The binder covered a largely helical surface of a DUF86 domain-containing protein from Lactobacillales. Phenylalanine, isoleucine and glycine residues gave the helical part a nonpolar character, while the adjoining loops offered mostly polar side chains. The binder was an antibody Fv, numbered here sequentially along each chain and not by an antibody scheme. Nothing was tested at the bench, and every structure and effect on binding was a model's prediction.

Target sequence: MRSQSLETDIAYLKDMVLYLDKAVAVLDKARRYNLPLDDDMVVDSIAMNLGQVGEQLSLGKLSEEVKQKYSDRINWVQIKGFRNFIYHNYSNLNFKIVEGILKESVPKTKESLYSIIRELEGEL

Starting design: VH: QVQLVQSGAEVKKPGASVKVSCKAFGYTFTDSVIHWVRQAPGQGLEWVGWIVVVFDLTNYAQKFQGRVTMTRDTSISTAYMELSRLRSDDTAVYYCARYNGRTNSLDIWGQGTMVTVSS VL: DIQMTQSPSSVSASVGDRVTIACRASESVKNLLNWYQQRPGKAPQLLIYAASKLKSGVPSRFSGSGSGTDFTLTINSLQPEDFATYYCQQDYGDPVTFGGGTKLEIK

This is the structural model for those sequences.
Amino acid sequence: MRSQSLETDIAYLKDMVLYLDKAVAVLDKARRYNLPLDDDMVVDSIAMNLGQVGEQLSLGKLSEEVKQKYSDRINWVQIKGFRNFIYHNYSNLNFKIVEGILKESVPKTKESLYSIIRELEGEL
Amino acid sequence: QVQLVQSGAEVKKPGASVKVSCKAFGYTFTDSVIHWVRQAPGQGLEWVGWIVVVFDLTNYAQKFQGRVTMTRDTSISTAYMELSRLRSDDTAVYYCARYNGRTNSLDIWGQGTMVTVSS
Amino acid sequence: DIQMTQSPSSVSASVGDRVTIACRASESVKNLLNWYQQRPGKAPQLLIYAASKLKSGVPSRFSGSGSGTDFTLTINSLQPEDFATYYCQQDYGDPVTFGGGTKLEIK
Repeated sequence: MRSQSLETDIAYLKDMVLYLDKAVAVLDKARRYNLPLDDDMVVDSIAMNLGQVGEQLSLGKLSEEVKQKYSDRINWVQIKGFRNFIYHNYSNLNFKIVEGILKESVPKTKESLYSIIRELEGEL
Repeated sequence: QVQLVQSGAEVKKPGASVKVSCKAFGYTFTDSVIHWVRQAPGQGLEWVGWIVVVFDLTNYAQKFQGRVTMTRDTSISTAYMELSRLRSDDTAVYYCARYNGRTNSLDIWGQGTMVTVSS
Repeated sequence: DIQMTQSPSSVSASVGDRVTIACRASESVKNLLNWYQQRPGKAPQLLIYAASKLKSGVPSRFSGSGSGTDFTLTINSLQPEDFATYYCQQDYGDPVTFGGGTKLEIK
């Protein structure tokens, strides 16, 4: 009854984690080089990577079966919010908000994604 | 029509807490940041803090840190501000306002909630 | 914190007059400066954002100018409904801060 392989769904979930890690790495790099953290290029790079996390929920990517199965364990609306919120607020995104997302929301989201990935890998 | 509707006036004694609600209509509540701003009688506007709705992320003015808590319930499109250990100089009208990230401004304001703290 | 200083604190004027209100930031806020109108007993309303851009529906007699630290709100040909208190607000720094307000009274 699966329309898509478990391995393919695991790959999309791992891509979400990869883009979360890339967003954090932009912030870490900016600090290392003493770049202004509110620099437009820094904020835009973070936003682009956070947007890619939400793109893995697009039609034809992560299966509806996985989304439905784990709807009580992870807030898929919040995952979409990485793209939707940033897109709607992009024109001059306040860095204090970006920092809050990276420090508070990203670690919680990664923890949930890893838990789901481990369960799905156990079904192989 | 886009609007924010706040809860009614409150009278409190010193040391109590108050929780003000702010219900959003006519737009996608989860896409927004809500600011809270207060105004003591005859005084100017004072920023209290903001909440990023979808992420439940908050930032408070230093003078309110430890006394204010901002929350929301996305199922009813409502933001809340709770202020504890009230004192007489907390008497003010408390406003919620929607932050518009495309204009970087507070483009929609609630009607205000008068909180009176007196013994 | 970025201090926002408005002047004058009050001004008396007649219908038809031109009024200018100044706002100065203690450090640059670029163009992230907003103006609000508050009529007696009412919530503030956005007039101008990004220093000079009028919110939709705001009459063209309102204009804003400036960048960096020095900003001006101008009201041309005052109308009876313009007698209110005006606040500037910066959105560049943390925390958000407001000017002390300018009360515009009928002469």

At the start, heavy-chain Trp50, Val52, Val54, Phe55 and Leu57, all in CDR-H2, lay against the target's helices around Phe85, Ile97 and Ile101. Heavy-chain Val33 also rested on target Phe85, and light-chain Asp94 formed a salt bridge with target Lys96. Each round altered the best design so far, called the parent.

## Round 1: heavy-chain 101

Relative to the starting design, changing heavy-chain glycine 101 to glutamine strengthened the predicted association with the target. The glycine, in CDR-H3, had only grazed target Asn89, Ser91 and Asn92, whereas the glutamine lay against target Phe85. Hydrogen bonds also appeared elsewhere, from heavy-chain Tyr99 and light-chain Asp91 to target Asn94, and from light-chain Tyr92 to target Asp38.

Glutamine can cover part of an aromatic ring while keeping a polar tip, which probably suited this boundary between nonpolar and polar surface. This design became the parent.

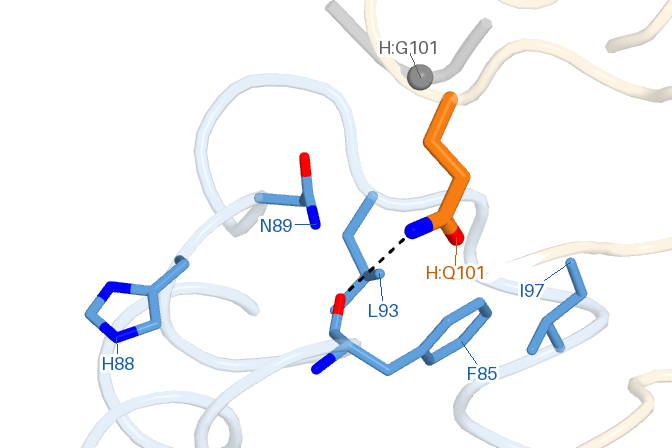
Heavy-chain glycine 101 to glutamine, with the old residue in gray, the new one in orange, and target Phe85, His88, Asn89, Leu93 and Ile97 in blue. Dashes in these pictures mark polar contacts in a single prediction; some don't hold up in repeat predictions, and the text doesn't count them.

## Round 2: heavy-chain 101

What changing heavy-chain glutamine 101 to asparagine did was reduce predicted binding. The side chain left target Phe85 and settled against target Asn89. Asparagine keeps the amide but is one methylene shorter, so reach to the ring seems to have mattered. Glutamine stayed.

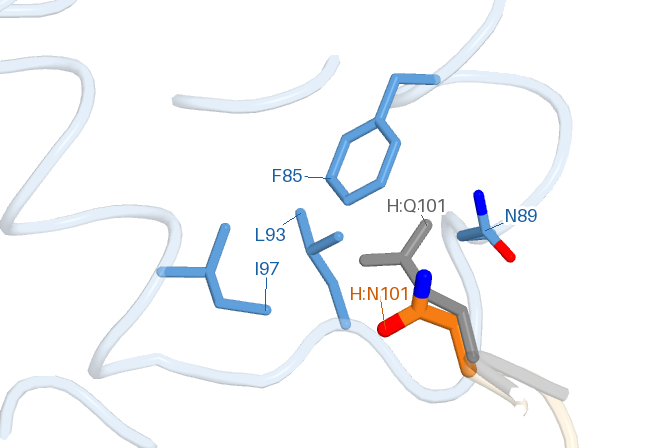
Heavy-chain glutamine 101 to asparagine, with target Phe85, Asn89, Leu93 and Ile97.

## Round 3: heavy-chain 57

This round changed heavy-chain leucine 57 to lysine, and computed affinity worsened sharply. In CDR-H2, the leucine had covered target Gly100, Ile101 and Glu104. The lysine variant could not be placed reliably on the target, so its contacts were unknown.

Although target Glu104 offered an opposite charge, a branched nonpolar side chain apparently suited the neighbouring glycine and isoleucine much better than a flexible, charged one. The parent was kept.

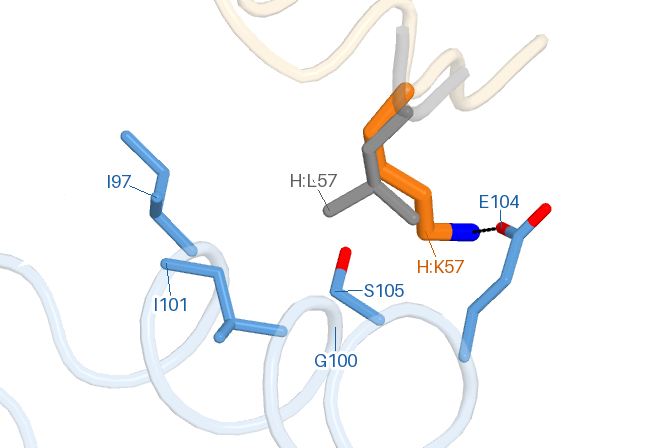
Heavy-chain leucine 57 to lysine, with target Gly100, Ile101 and Glu104 among the residues drawn.

## Round 4: light-chain 32

With light-chain leucine 32 changed to tyrosine, modelled binding was roughly preserved. Neither residue made a lasting contact with the target from this CDR-L1 position, so the added ring and hydroxyl presumably had nothing to engage. The change was not carried forward.

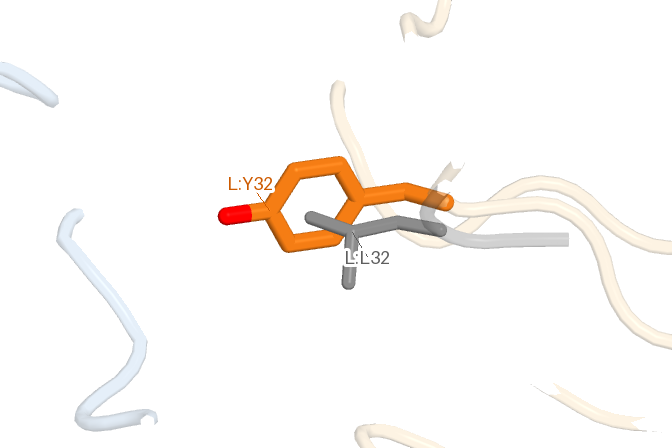
Light-chain leucine 32 to tyrosine, with no target residue near enough to be drawn.

## Round 5: light-chain 92

As a result of changing light-chain tyrosine 92 to serine, predicted affinity fell. The tyrosine, in CDR-L3, had both leaned on target Asp38 and hydrogen-bonded to it, while serine held no steady contact. The bonds from heavy-chain Tyr99 and light-chain Asp91 to target Asn94 also disappeared.

Serine retained a hydroxyl but was probably too short to deliver it to the carboxylate. The parent kept its tyrosine.

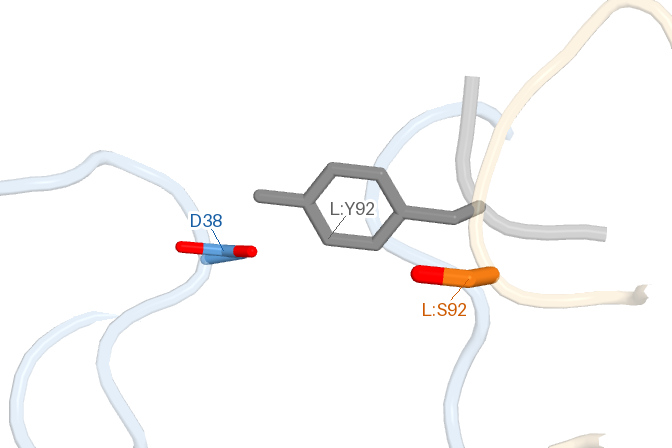
Light-chain tyrosine 92 to serine, with target Asp38.

## Round 6: heavy-chain 55 and light-chain 30

With heavy-chain phenylalanine 55 changed to proline and light-chain lysine 30 to serine, the binder was expected to hold the target far more loosely. The phenylalanine had sat among target Gln78, Gly81, Phe82, Phe85 and Ile101, and the lysine, in CDR-L1, had formed a salt bridge with target Asp38. No trustworthy arrangement emerged for the variant.

Proline removed a broad aromatic surface and may have distorted CDR-H2, while serine removed a complementary charge. The loss could not be divided between them, and neither was kept.

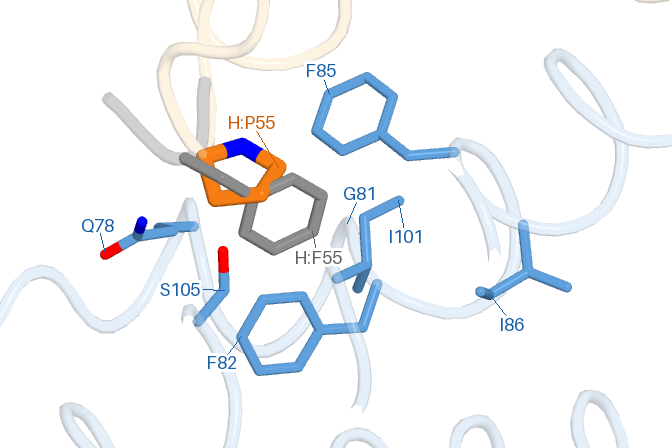
Heavy-chain phenylalanine 55 to proline, with target residues including Gln78, Gly81, Phe82, Phe85 and Ile101.

## Round 7: heavy-chain 54 and 101

Relative to the parent, changing heavy-chain valine 54 to tyrosine and heavy-chain glutamine 101 to leucine greatly weakened the computed association. The valine had touched target Val77 and Phe85 and made a backbone hydrogen bond to target Gln78. The glutamine had also rested on target Phe85.

The variant had no dependable binding geometry. Tyrosine may have crowded the helix, or leucine may have been a poor substitute for the amide, but this round alone could not tell. Both changes were dropped.

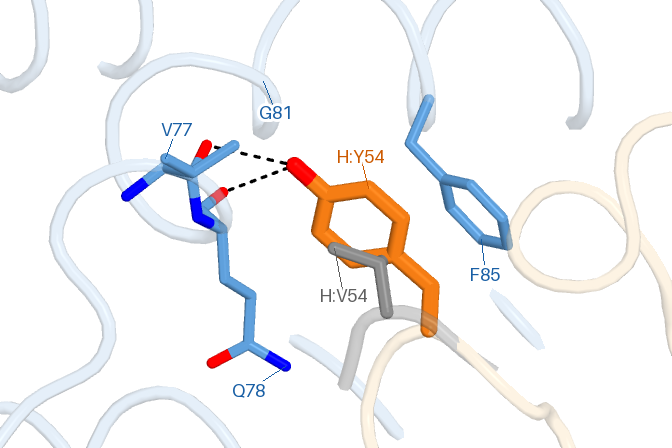
Heavy-chain valine 54 to tyrosine, with target Val77, Gln78, Gly81 and Phe85.

## Round 8: heavy-chain 57 and light-chain 96

The effect of changing heavy-chain leucine 57 to methionine and light-chain valine 96 to glutamine was to reduce predicted binding severely. The leucine had lain across target Gly100, Ile101 and Glu104, while the valine, in CDR-L3, had only brushed target Lys96. The variant's position on the target was uncertain.

Methionine is nonpolar but lacks leucine's compact branch. The end of CDR-L3 often helps pair the two antibody chains, so glutamine might have acted indirectly. Either could have been responsible, and the parent stood.

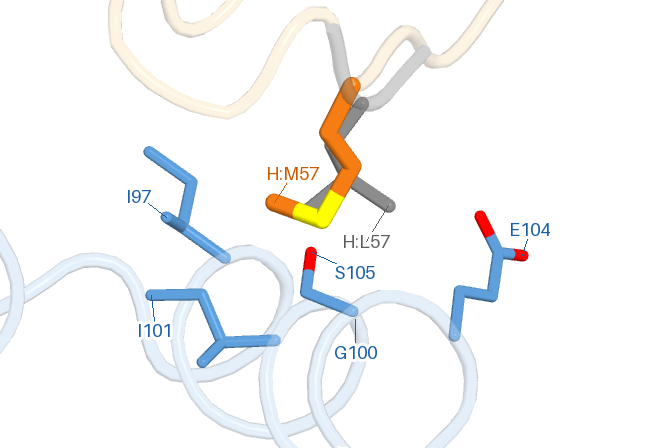
Heavy-chain leucine 57 to methionine, with target Ile97, Gly100, Ile101, Glu104 and Ser105.

## Round 9: light-chain 92

This round changed light-chain tyrosine 92 to tryptophan, and modelled affinity worsened. Tryptophan gave up the contacts with target Asp38 and found no stable replacement. Heavy-chain Phe55 gained a contact with target Ser105, which did not compensate.

Taken with serine, this suggested that neither a hydroxyl nor an aromatic ring was enough alone, and that the site preferred a hydroxyl held at tyrosine's length. Tyrosine was retained.

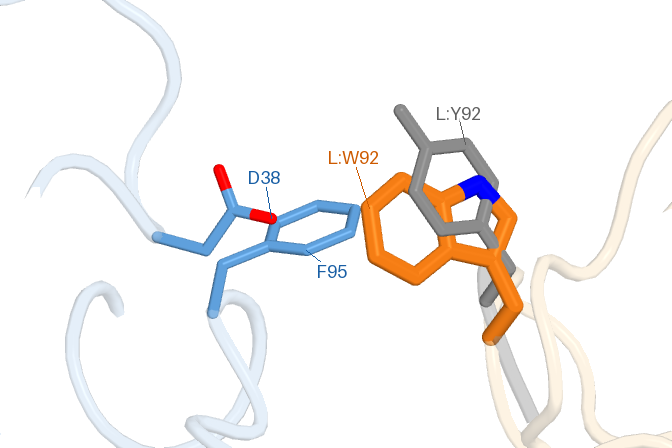
Light-chain tyrosine 92 to tryptophan, with target Asp38 and Phe95.

## Round 10: heavy-chain 55

With heavy-chain phenylalanine 55 changed to leucine, predicted binding was heavily impaired. Leucine still met target Phe82 and Ile101 and made a backbone hydrogen bond to target Gln78, but the ring's packing against target Gln78, Gly81 and Phe85 was gone. Heavy-chain Val52 also lost target Ile97, and heavy-chain Val54 traded target Val77 for Gly81.

A glycine leaves a hollow on a helix surface. The flat ring probably filled the one at target Gly81 and met both nearby phenylalanines, a span that leucine could not match. The change was discarded.

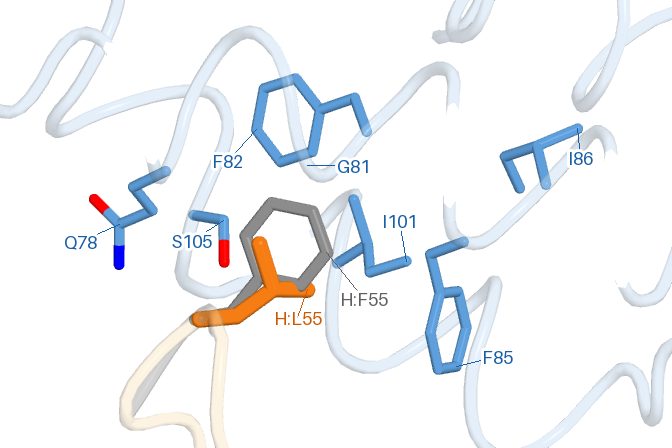
Heavy-chain phenylalanine 55 to leucine, with target residues including Gly81, Phe82, Phe85 and Ile101.

## Round 11: light-chain 92 and 93

As a result of changing light-chain tyrosine 92 to threonine and light-chain glycine 93 to glutamine, a great deal of computed affinity was lost. Threonine left target Asp38 and only skimmed target Asn94. The glycine's backbone hydrogen bond to target Lys96 gave way to a faint contact.

Heavy-chain Asp31 gained a hydrogen bond to target His88, but heavy-chain Trp50 came off target Ile97 and heavy-chain Val54 lost its backbone bond to target Gln78. Glycine permits backbone shapes that other residues resist, so a reshaped CDR-L3 may have shifted the whole binder. Neither change was tested alone, and neither was kept.

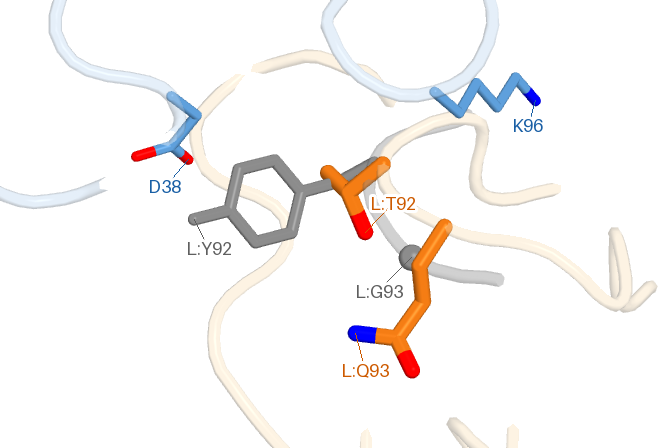
Light-chain tyrosine 92 to threonine and glycine 93 to glutamine, with target Asp38 and Lys96.

## Round 12: heavy-chain 52

With heavy-chain valine 52 changed to lysine, the binder was predicted to grip the target much more loosely. The valine had nestled against target Phe85 and Ile97, and the variant yielded no reliable complex. A long, charged side chain would probably have been cramped there and stripped of water without a compensating partner. Valine stayed.

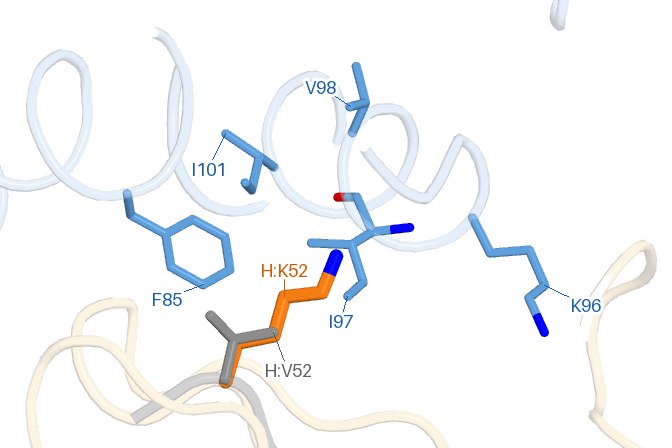
Heavy-chain valine 52 to lysine, laid onto the parent's pose, with target residues including Phe85, Ile97 and Ile101.

## Round 13: heavy-chain 101

Relative to the parent, changing heavy-chain glutamine 101 to leucine on its own greatly weakened the modelled association. Glutamine had lain on target Phe85, but the leucine variant could not be positioned with confidence. This change was therefore enough to produce a loss like that of round 7, leaving the effect of tyrosine at heavy-chain 54 unknown.

Since glycine, asparagine and leucine all fared worse than glutamine, the position appeared to need both reach and a polar end. The parent was unchanged.

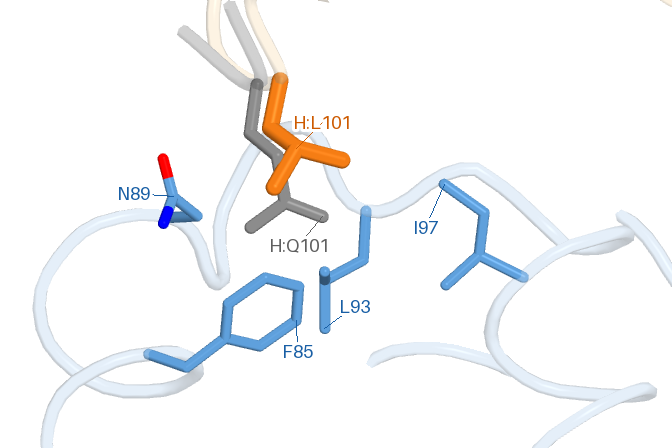
Heavy-chain glutamine 101 to leucine, with target Phe85, Asn89, Leu93 and Ile97.

## Round 14: light-chain 92

What changing light-chain tyrosine 92 to asparagine did was lower expected binding. Asparagine lost target Asp38 and made no persistent contact. Light-chain Asp91 lost its bond to target Asn94 and heavy-chain Phe55 parted from target Gln78, although heavy-chain Trp50 picked up target Lys96.

Like serine, asparagine could donate a hydrogen bond but probably lacked the length to do so here. Tyrosine again remained.

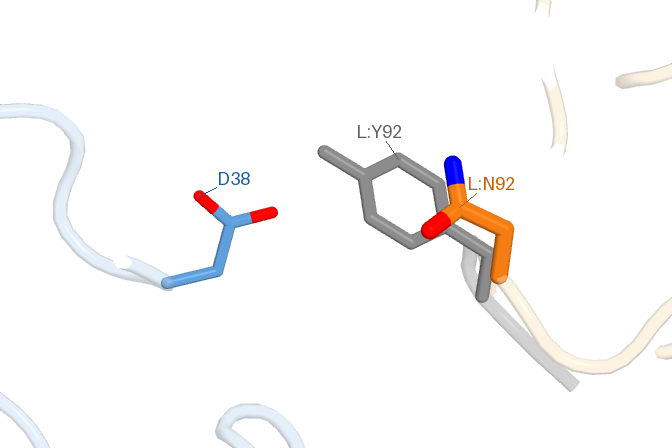
Light-chain tyrosine 92 to asparagine, with target Asp38.

## Round 15: heavy-chain 30 and light-chain 95

This round changed heavy-chain threonine 30 to isoleucine and light-chain proline 95 to glutamate, and predicted affinity improved. The threonine, in CDR-H1, had made no consistent contact, whereas isoleucine rested on target Val77. Neither proline nor glutamate engaged the target steadily from CDR-L3, and the bond from light-chain Asp91 to target Asn94 was lost.

Wider coverage of the nonpolar surface was a plausible explanation, but replacing the proline could also have altered its loop, so the gain belonged to the pair. Both changes were carried forward.

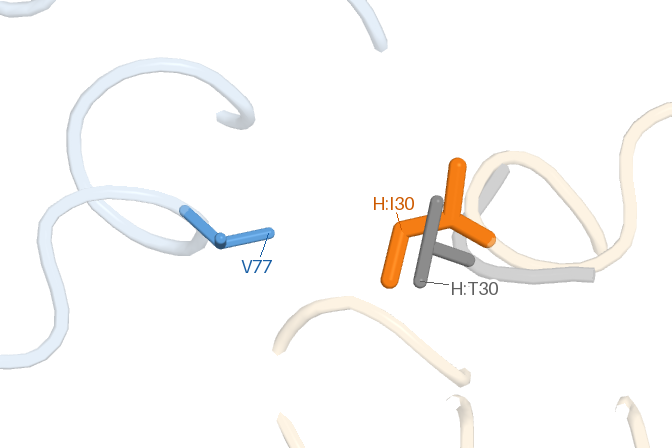
Heavy-chain threonine 30 to isoleucine, with target Val77.

## The resulting design and the target's preferences

The round 15 design was the best overall, combining heavy-chain glycine 101 to glutamine, heavy-chain threonine 30 to isoleucine and light-chain proline 95 to glutamate. It was predicted to bind far better than the starting design, with moderate confidence in the modelled interface.

Final design: VH: QVQLVQSGAEVKKPGASVKVSCKAFGYTFIDSVIHWVRQAPGQGLEWVGWIVVVFDLTNYAQKFQGRVTMTRDTSISTAYMELSRLRSDDTAVYYCARYNQRTNSLDIWGQGTMVTVSS VL: DIQMTQSPSSVSASVGDRVTIACRASESVKNLLNWYQQRPGKAPQLLIYAASKLKSGVPSRFSGSGSGTDFTLTINSLQPEDFATYYCQQDYGDEVTFGGGTKLEIK

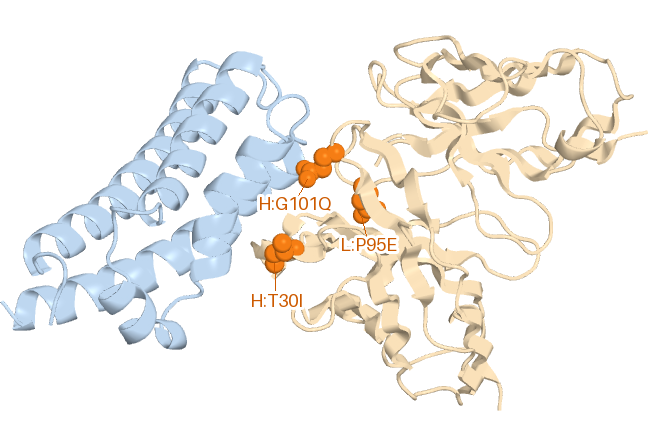
The whole final complex, with the target in pale blue, the binder in pale orange and the side chains that differ from the start as orange spheres.

The predictions favored closely fitted nonpolar side chains over the target's helices. Heavy-chain Phe55 supplied an aromatic ring across target Gly81, Phe82 and Phe85, supported by compact heavy-chain Val52 and Leu57. Heavy-chain Val33, Trp50 and Val54 completed this patch, and heavy-chain Ile30 added contact with target Val77, although none of those four was tested alone. At heavy-chain 101, the preferred residue was a long, polar glutamine, which finally touched both Phe85 and Asn89 of the target.

Around that patch, the favored design was polar. Heavy-chain Tyr99 hydrogen-bonded to target Asn94, and heavy-chain Arg102 and Asn104 to target Asn92. Light-chain Lys30 and Asp94 paired with target Asp38 and Lys96, respectively. Tyrosine outperformed every replacement at light-chain 92, but in the final model it joined light-chain Gly93 in backbone bonding to target Lys96 and no longer bonded to target Asp38, so that earlier bond may not have been its whole value.

The predictions argued against putting lysine into the nonpolar patch, giving up the ring at heavy-chain 55, using a shorter or purely nonpolar residue at heavy-chain 101, or replacing light-chain Tyr92. They favored keeping the CDR-H2 core intact and adding contact from nearby positions that had scarcely reached the target.